Q: The target is the Cupin type-2 domain-containing protein from Mycobacterium paraffinicum.

Target sequence: MSAEYIPQTDNKRQIFDVFHEFRQLPETSDSMLTDVYFSDFPEASSRIFRIYRTLPLHYHNDCDEFLYVISGEGVFHLAGEESNAGPGTFLRFARRQVHGFPTITNHPFVVLSVDVPRRHPADIVFVDPADGDAKAFMARNNQ

Starting binder sequence: MSEEERRDREFGESLLREGDEAIEGATREELHNAFIQLLLRYVRELARVKDPASRERLFEVLDELAARFREARERV

The predicted pose of the binder on its target:
């Protein structure tokens, strides 16, 4: 059996205006987040995404994640503590390290996210099973 | 010094130099865009490297790059 990964972009662009791209994201959404990918290579992928409400505590098994806040303000959870994040805040989430954004305090909240290596959409484990599983998350937020 | 160490130093020096050049006269949005482009280049290099000492050297480069851009944003 082969694991099938579906590329999220054709990788043709090399220079991005991140603020132009973020302004194209919807002002409202029923999803927890919406995104646009800038690159998607086996060794790393990058996107911006906007969080509309909260992102429950979770971790990824097989990738490290780097976040850079470009707009808005929120509270993030990492290493058992909560802290504020705003434009310019840079966060590293190691694989299997629990993290999340329990509160967004100033919208629009938009971050750059880089996965190393690129992450299969199913690689998400919610700490509280009531928050869902990978399949439900992908159905709600993969738009 | 080892081949890996020399390569890491050359990469780090190049990345930081490009960062300094991008900072000159940049607007706030230009600073964010430049940092993101350099971060993407950095991440591809980090993903290639398996040696723990090399990874540690690359983390130090990222910390320095991020600090320089943070300081630049504070001046704008």
């Amino acid at each position: 059996m082969s694991a099938e990964y579906i590329p999220q972009t054709d990788n043709k662009r090399q220079i991005f205006d991140v603020f132009h791209e973020f302004r194209q994201l919807p002002e409202t959404s029923d999803s927890m987040l919406t995104d646009v990918y800038f690159s998607d290579f086996p060794e790393a992928s990058s996107r911006i995404f906007r969080i509309y409400r909260t992102l429950p505590l979770h971790y990824h098994n097989d990738c490290d994640e780097f976040l850079y806040v470009i707009s808005g303000e929120g509270v993030f959870h990492l290493a058992g503590e909560e802290s504020n994040a705003g434009p310019g805040t840079f966060l590293r989430f190691a694989r299997r390290q629990v993290h999340g954004f329990p509160t967004i305090t100033n919208h629009p909240f938009v971050v750059l996210s880089v996965d190393v290596p690129r992450r299969h959409p199913a690689d998400i484990v919610f700490v509280d099973p009531a928050d869902g599983d990978a399949k439900a998350f992908m159905a709600r937020n993969n738009q | 010094m080892s081949e890996e160490e020399r390569r890491d130093r050359e990469f780090g020096e190049s990345l930081l130099r490009e960062g300094d050049e991008a900072i000159e006269g940049a607007t706030r949005e230009e600073l964010h865009n430049a940092f993101i482009q350099l971060l993407l280049r950095y991440v591809r290099e980090l993903a290639r490297v398996k040696d723990p000492a090399s990874r540690e050297r690359l983390f130090e480069v990222l910390d320095e790059l991020a600090a320089r851009f943070r300081e630049a944003r504070e001046r704008v």

A: All the structures and binding effects discussed here are predicted by computation, and none is measured.

Q: The first trial is L40F, in the binder's second helix. How does it fare?

A: It is about level with the parent sequence by the score. An aromatic ring replaces a branched aliphatic side chain, but neither version has a reliable placement on the target, so there are no contacts to compare. L40 stays.

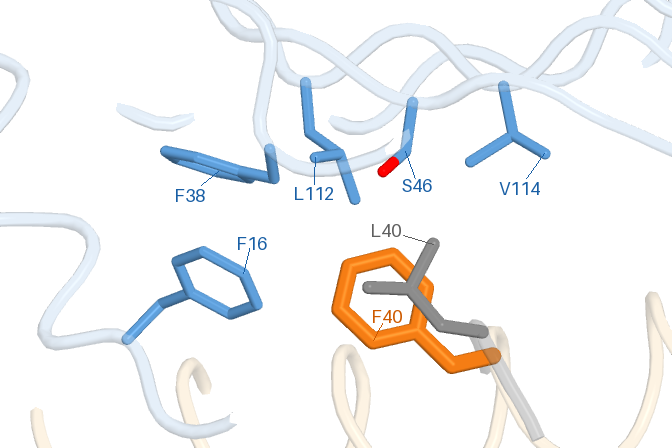
Binder edit L40F, with the old side chain in gray, the new one in orange, and target residues including F16, F38 and S46 in blue. Each close-up shows one of several predicted models, with close polar atoms joined by dashes; the description keeps to bonds found in a majority of the models.

Q: What about E71A, in the third helix?

A: By the score, little changes. The edit removes a negative charge and leaves a small, helix-friendly side chain. The binder's position is uncertain before and after, and the edit is not kept.

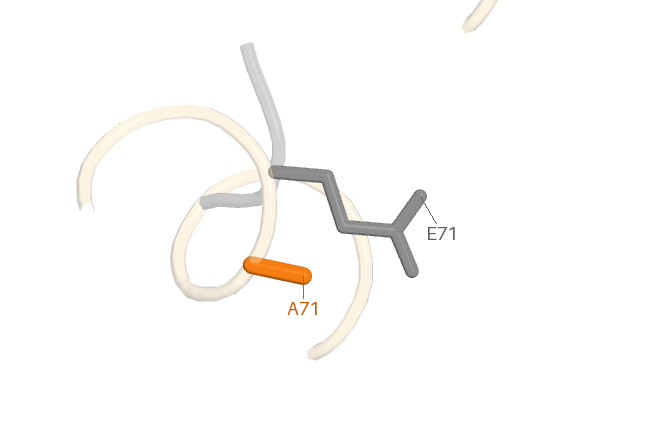
Binder edit E71A, with no target residue near enough to be drawn.

Q: E29R reverses a charge in the second helix. What follows?

A: The score is about the same, so E29 stays. The parent sequence offers no dependable contacts, whereas the modelled arginine forms a salt bridge with target D17 and rests against F19. It also lies near the target's positive R23, and that repulsion may offset the attraction.

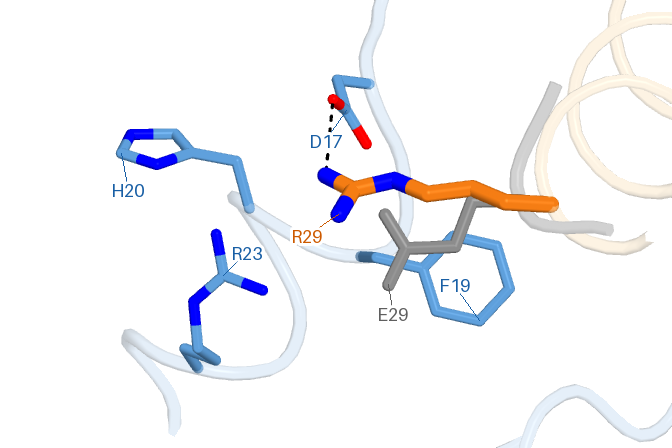
Binder edit E29R with target D17, F19, H20 and R23.

Q: And L39Y, in the same helix?

A: That is inferior by the score and is dropped. Tyrosine adds bulk and a polar hydroxyl, but with neither version placed convincingly, contacts cannot explain the decline.

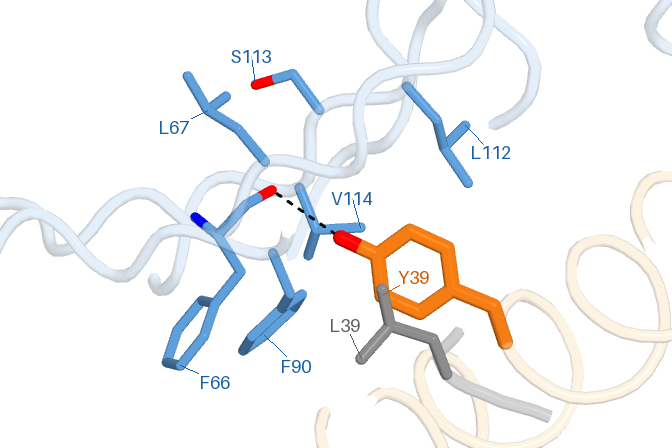
Binder edit L39Y among target residues including F66, F90, L112 and V114.

Q: What does tyrosine do one position along, as L40Y?

A: It roughly ties with the parent sequence by the score. Like phenylalanine here, it leaves the binding arrangement unresolved, and it is not adopted.

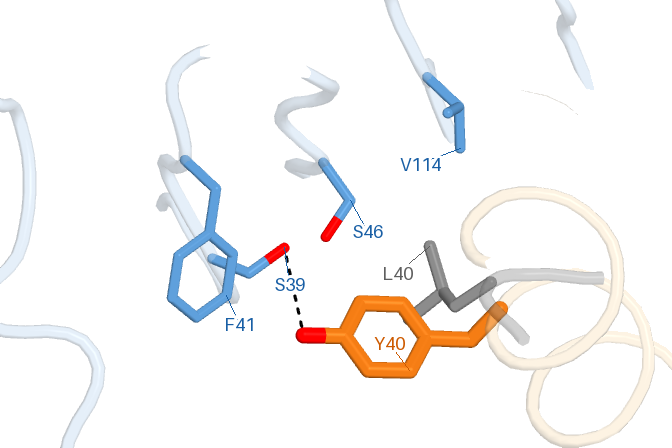
Binder edit L40Y with target S39, F41, S46 and V114.

Q: How does A47W, farther along the second helix, compare?

A: It makes no real difference to the score. Trading a methyl group for a large indole offers more hydrophobic surface, yet the binder still has no clear seat on the target. A47 remains.

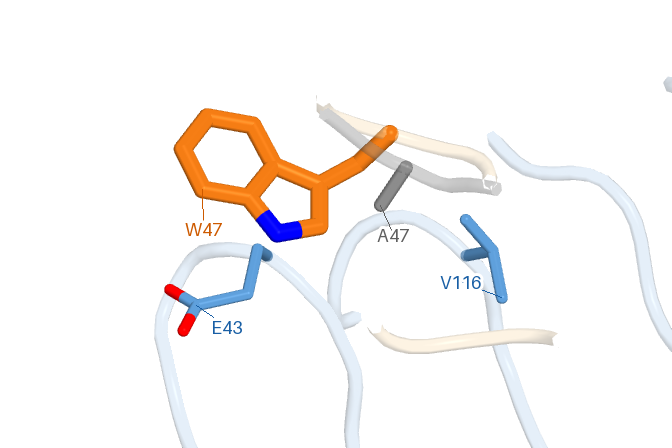
Binder edit A47W with target E43 and V116.

Q: What happens with L40P?

A: The result is again level by the score, and the edit is set aside. Proline usually disrupts a helix, so this should not be read as tolerance. Both versions lack a trustworthy placement, and there may be little predicted binding to lose.

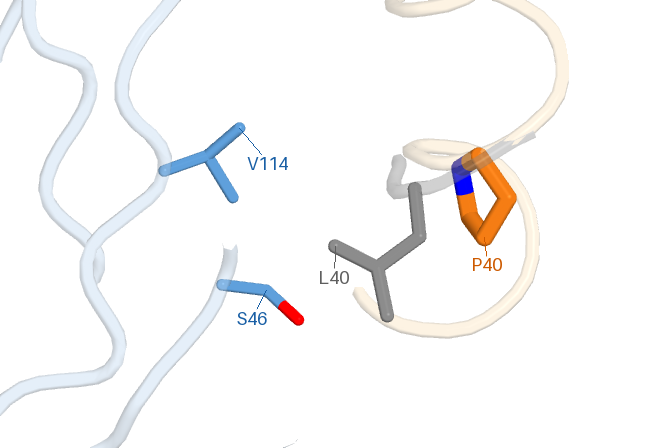
Binder edit L40P with target S46 and V114.

Q: What does F59L do in the third helix?

A: It is far superior by the score and becomes the parent sequence. The binder now takes a well-defined position, with its L59 against target F66 and R92. Leucine remains hydrophobic but is smaller than phenylalanine. It plausibly fits beside the target's aromatic ring and the arginine's long side chain, where a rigid ring may keep the helices from settling.

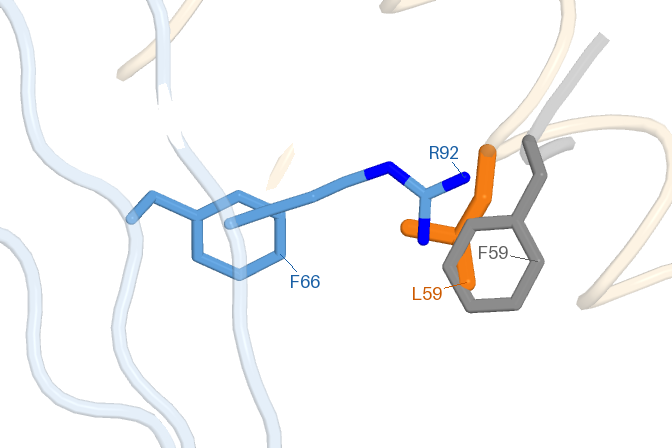
Binder edit F59L with target F66 and R92.

Q: With L59 carried forward, how does I36H fare in the second helix?

A: By the score it is far inferior, so I36 stays. The isoleucine nestles among target V18, Y68, I70 and L112, and with histidine the binder's placement becomes uncertain. A flat, polar ring probably suits this hydrophobic cluster poorly, since burying its nitrogens without hydrogen-bond partners is costly.

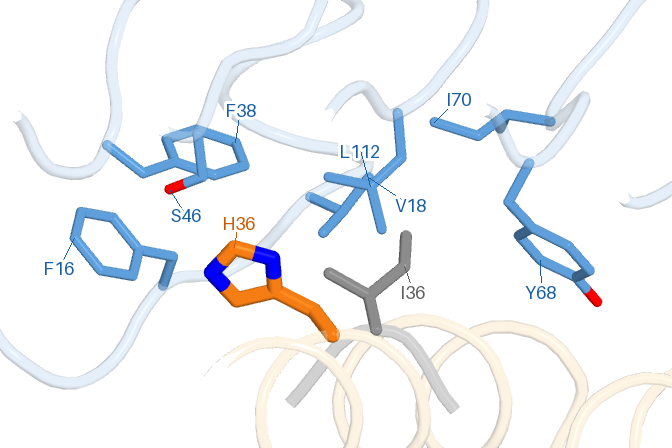
Binder edit I36H among target residues including V18, Y68, I70 and L112.

Q: What about its neighbor, with F35M?

A: This trial is far inferior by the score and is discarded. Binder F35 lies against target Y68 and F90, and methionine reaches both too. Elsewhere, binder Q37 loses its hydrogen bond to the target's F16 backbone. Binder R73 exchanges its bonds to target Y68 and the G88 backbone for one to the P87 backbone, while binder V43 gains contact with target V116. The ring may hold the helices in a register that a flexible chain cannot maintain.

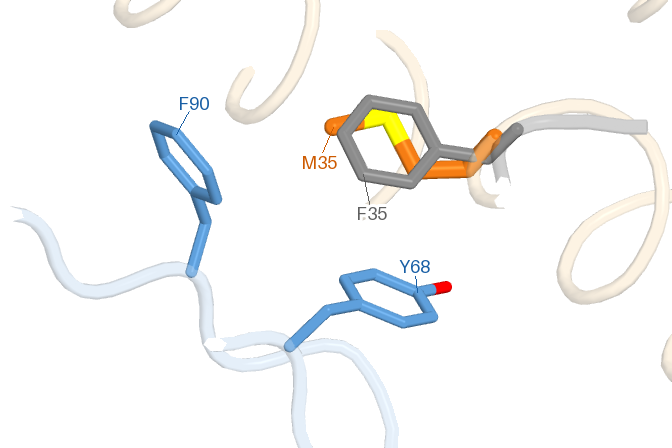
Binder edit F35M with target Y68 and F90.

Q: And F35L at that position?

A: Leucine is also far inferior by the score, and F35 is retained. The packing against target Y68 and F90 gives way to an unresolved arrangement. Together, the two trials suggest that hydrophobicity alone is insufficient here and that the target's rings favor an aromatic partner.

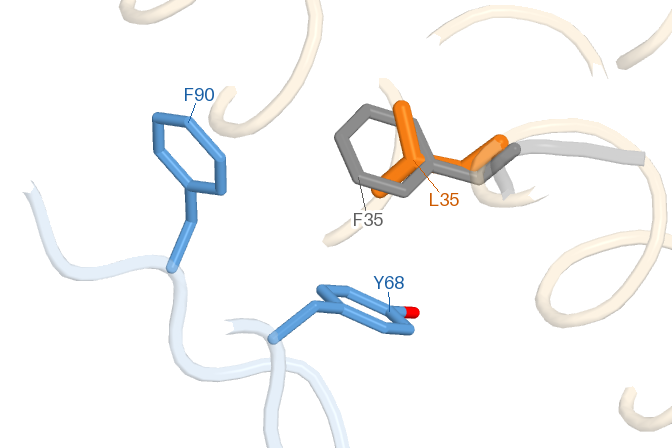
Binder edit F35L with target Y68 and F90.

Q: How does Q37V, also in the second helix, turn out?

A: It comes out far inferior by the score and is not kept. The glutamine hydrogen-bonds to the backbone of target F16, which valine's side chain cannot do, and the variant has no reliable placement. Losing that bond is a likely cause, though valine's weaker preference for helices could contribute.

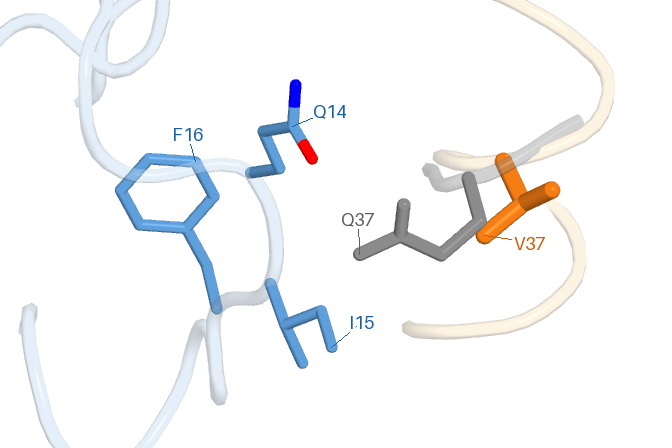
Binder edit Q37V with target Q14, I15 and F16.

Q: Back in the third helix, what comes of L59Q?

A: The design is far inferior by the score, so L59 stays. Leucine sits against target F66 and R92, whereas glutamine only grazes R92. Binder Y42 picks up contact with target F66, and binder I36 loses target I70. A polar amide seems a poor substitute for leucine's hydrophobic tip, so simply removing the original ring is apparently not enough.

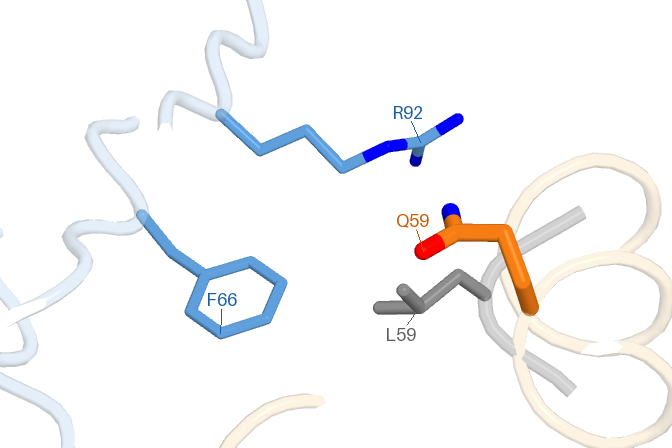
Binder edit L59Q with target F66 and R92.

Q: One helical turn away is D63M. What is its effect?

A: The two designs are comparable by the score, and D63 stays. The aspartate's salt bridge with target R92 is replaced by methionine packing against F66, F90 and R92. Binder H32 trades target F19 and P87 for packing and a backbone hydrogen bond at I70. Binder L39 gains target L112, and binder E29 loses target F19. The new contacts may roughly repay those given up.

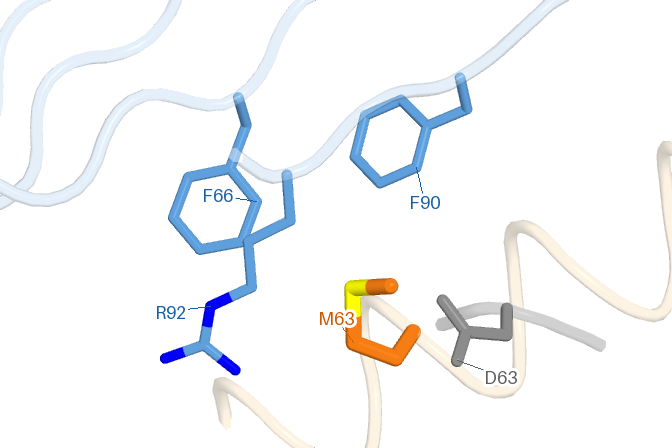
Binder edit D63M with target F66, F90 and R92.

Q: What does V43A do in the second helix?

A: It is inferior by the score, and valine is retained. Binder V43 fits against target F66 and V114, while alanine merely brushes A44, V114 and V116. Binder L39 gains contact with target F66 and V114, but the shorter side chain probably still leaves this hydrophobic patch underfilled.

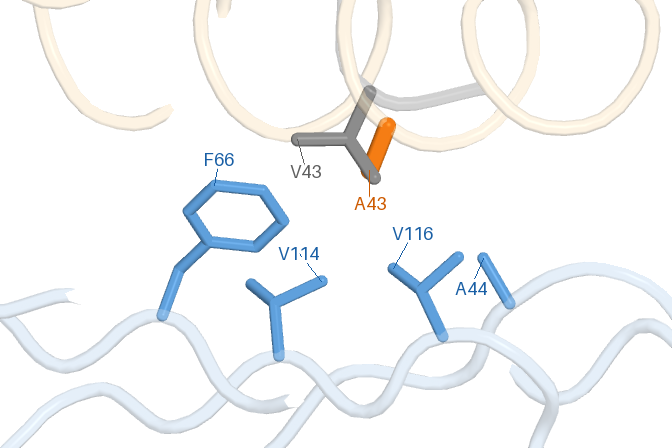
Binder edit V43A with target A44, F66, V114 and V116.

Q: How about R73L, in the third helix?

A: That edit is superior by the score and joins F59L in the parent sequence. The arginine hydrogen-bonds to target Y68 and the G88 backbone and leans on G88, whereas leucine only skims Y68, P87 and G88. Meanwhile, binder R70 gains packing against target G88 and a hydrogen bond to T89. The benefit may therefore be indirect, with the shorter side chain letting R70 settle against the target.

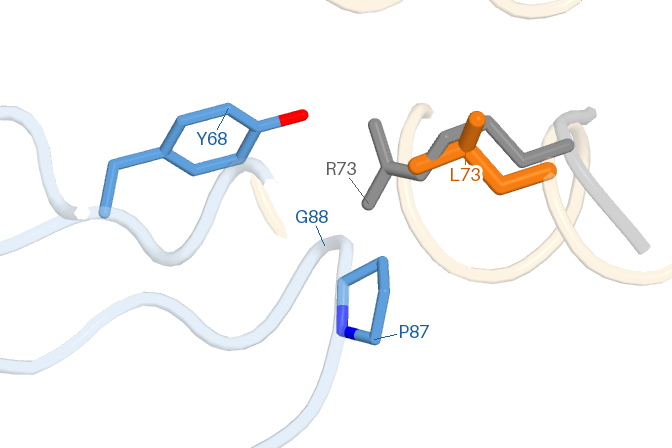
Binder edit R73L with target Y68, P87 and G88.

Q: On that parent sequence, what does L59R give?

A: It is far inferior by the score and is rejected. Leucine's packing with target F66 and R92 is replaced by a positive charge near R92, which is itself positive. Binder Y42 gains target F66, but binder L40 loses target F16 and S46, and binder R70 loses its packing on target G88. Repulsion probably matters, although the glutamine trial suggests that losing the hydrophobic fit is damaging in itself.

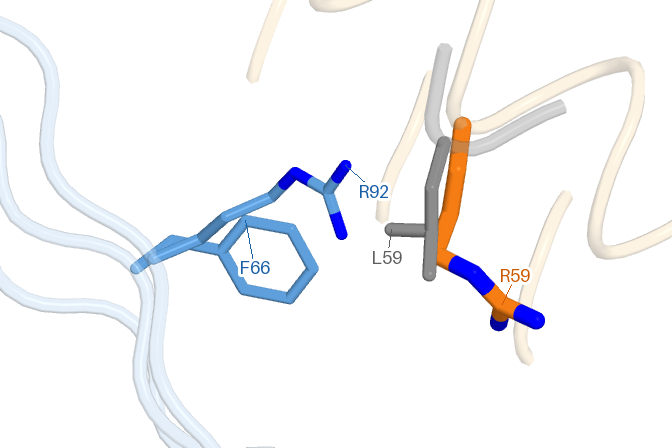
Binder edit L59R with target F66 and R92.

Q: And L62R, in the same helix?

A: By the score it is inferior, so L62 stays. Arginine keeps leucine's contacts with target F66 and F90 but brings a like charge near R92, and the binder shifts. Binder L39 gains target F66 and L112, and binder L40 gains target F38. Binder E29 and H32 lose target F19, and H32 also loses its packing on target Y68. Charge repulsion plausibly drives this rearrangement.

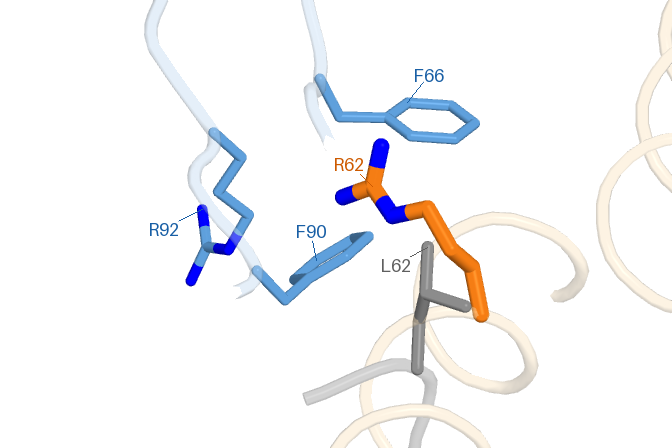
Binder edit L62R with target F66, F90 and R92.

Q: Which design is the best overall?

A: It is F59L+R73L, which is far superior to the starting binder by the score and has a confidently predicted interface.

Final binder sequence: MSEEERRDREFGESLLREGDEAIEGATREELHNAFIQLLLRYVRELARVKDPASRERLLEVLDELAARFREALERV

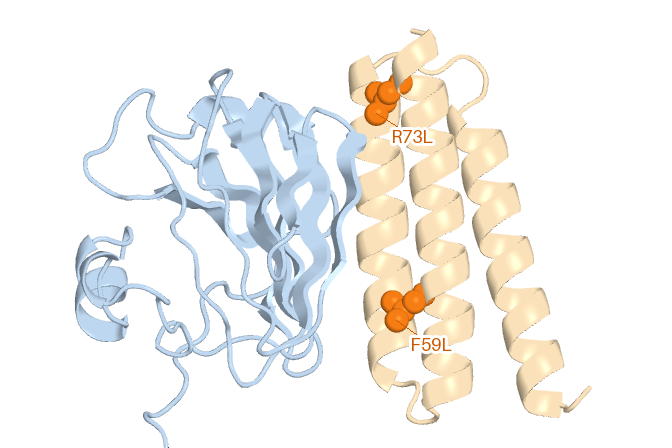
The whole final complex, with the target in pale blue, the binder in pale orange, and the side chains changed by F59L+R73L as orange spheres.

Q: What does this target want from a binder?

A: The predictions favor two helices presenting well-fitted hydrophobic side chains to the target's strands, especially around its F66, Y68 and F90. On the binder, that means an aromatic ring at 35, isoleucine at 36, valine over alanine at 43, and leucine at 59 and 62. Position 59 appears sensitive to both shape and polarity, since phenylalanine, glutamine and arginine all fall far behind leucine. Binder L39 and L40 also pack in the final model, but their edits come before any reliable placement and reveal little about their needs.

Around this core, the predictions favor glutamine over valine at binder position 37 and leucine over arginine at 73, with binder R70 bonding to target T89. Binder position 63 accepts either a salt-bridging aspartate or a packing methionine. The model also links binder H32 to target Y68, binder N33 to the target's V18 backbone, and binder R44 to target E43, though no trial isolates these polar contacts.

The predictions disfavor polar side chains in the hydrophobic core, smaller ones at binder positions 35 and 43, and positive charge at 59 or 62, beside the target's R92.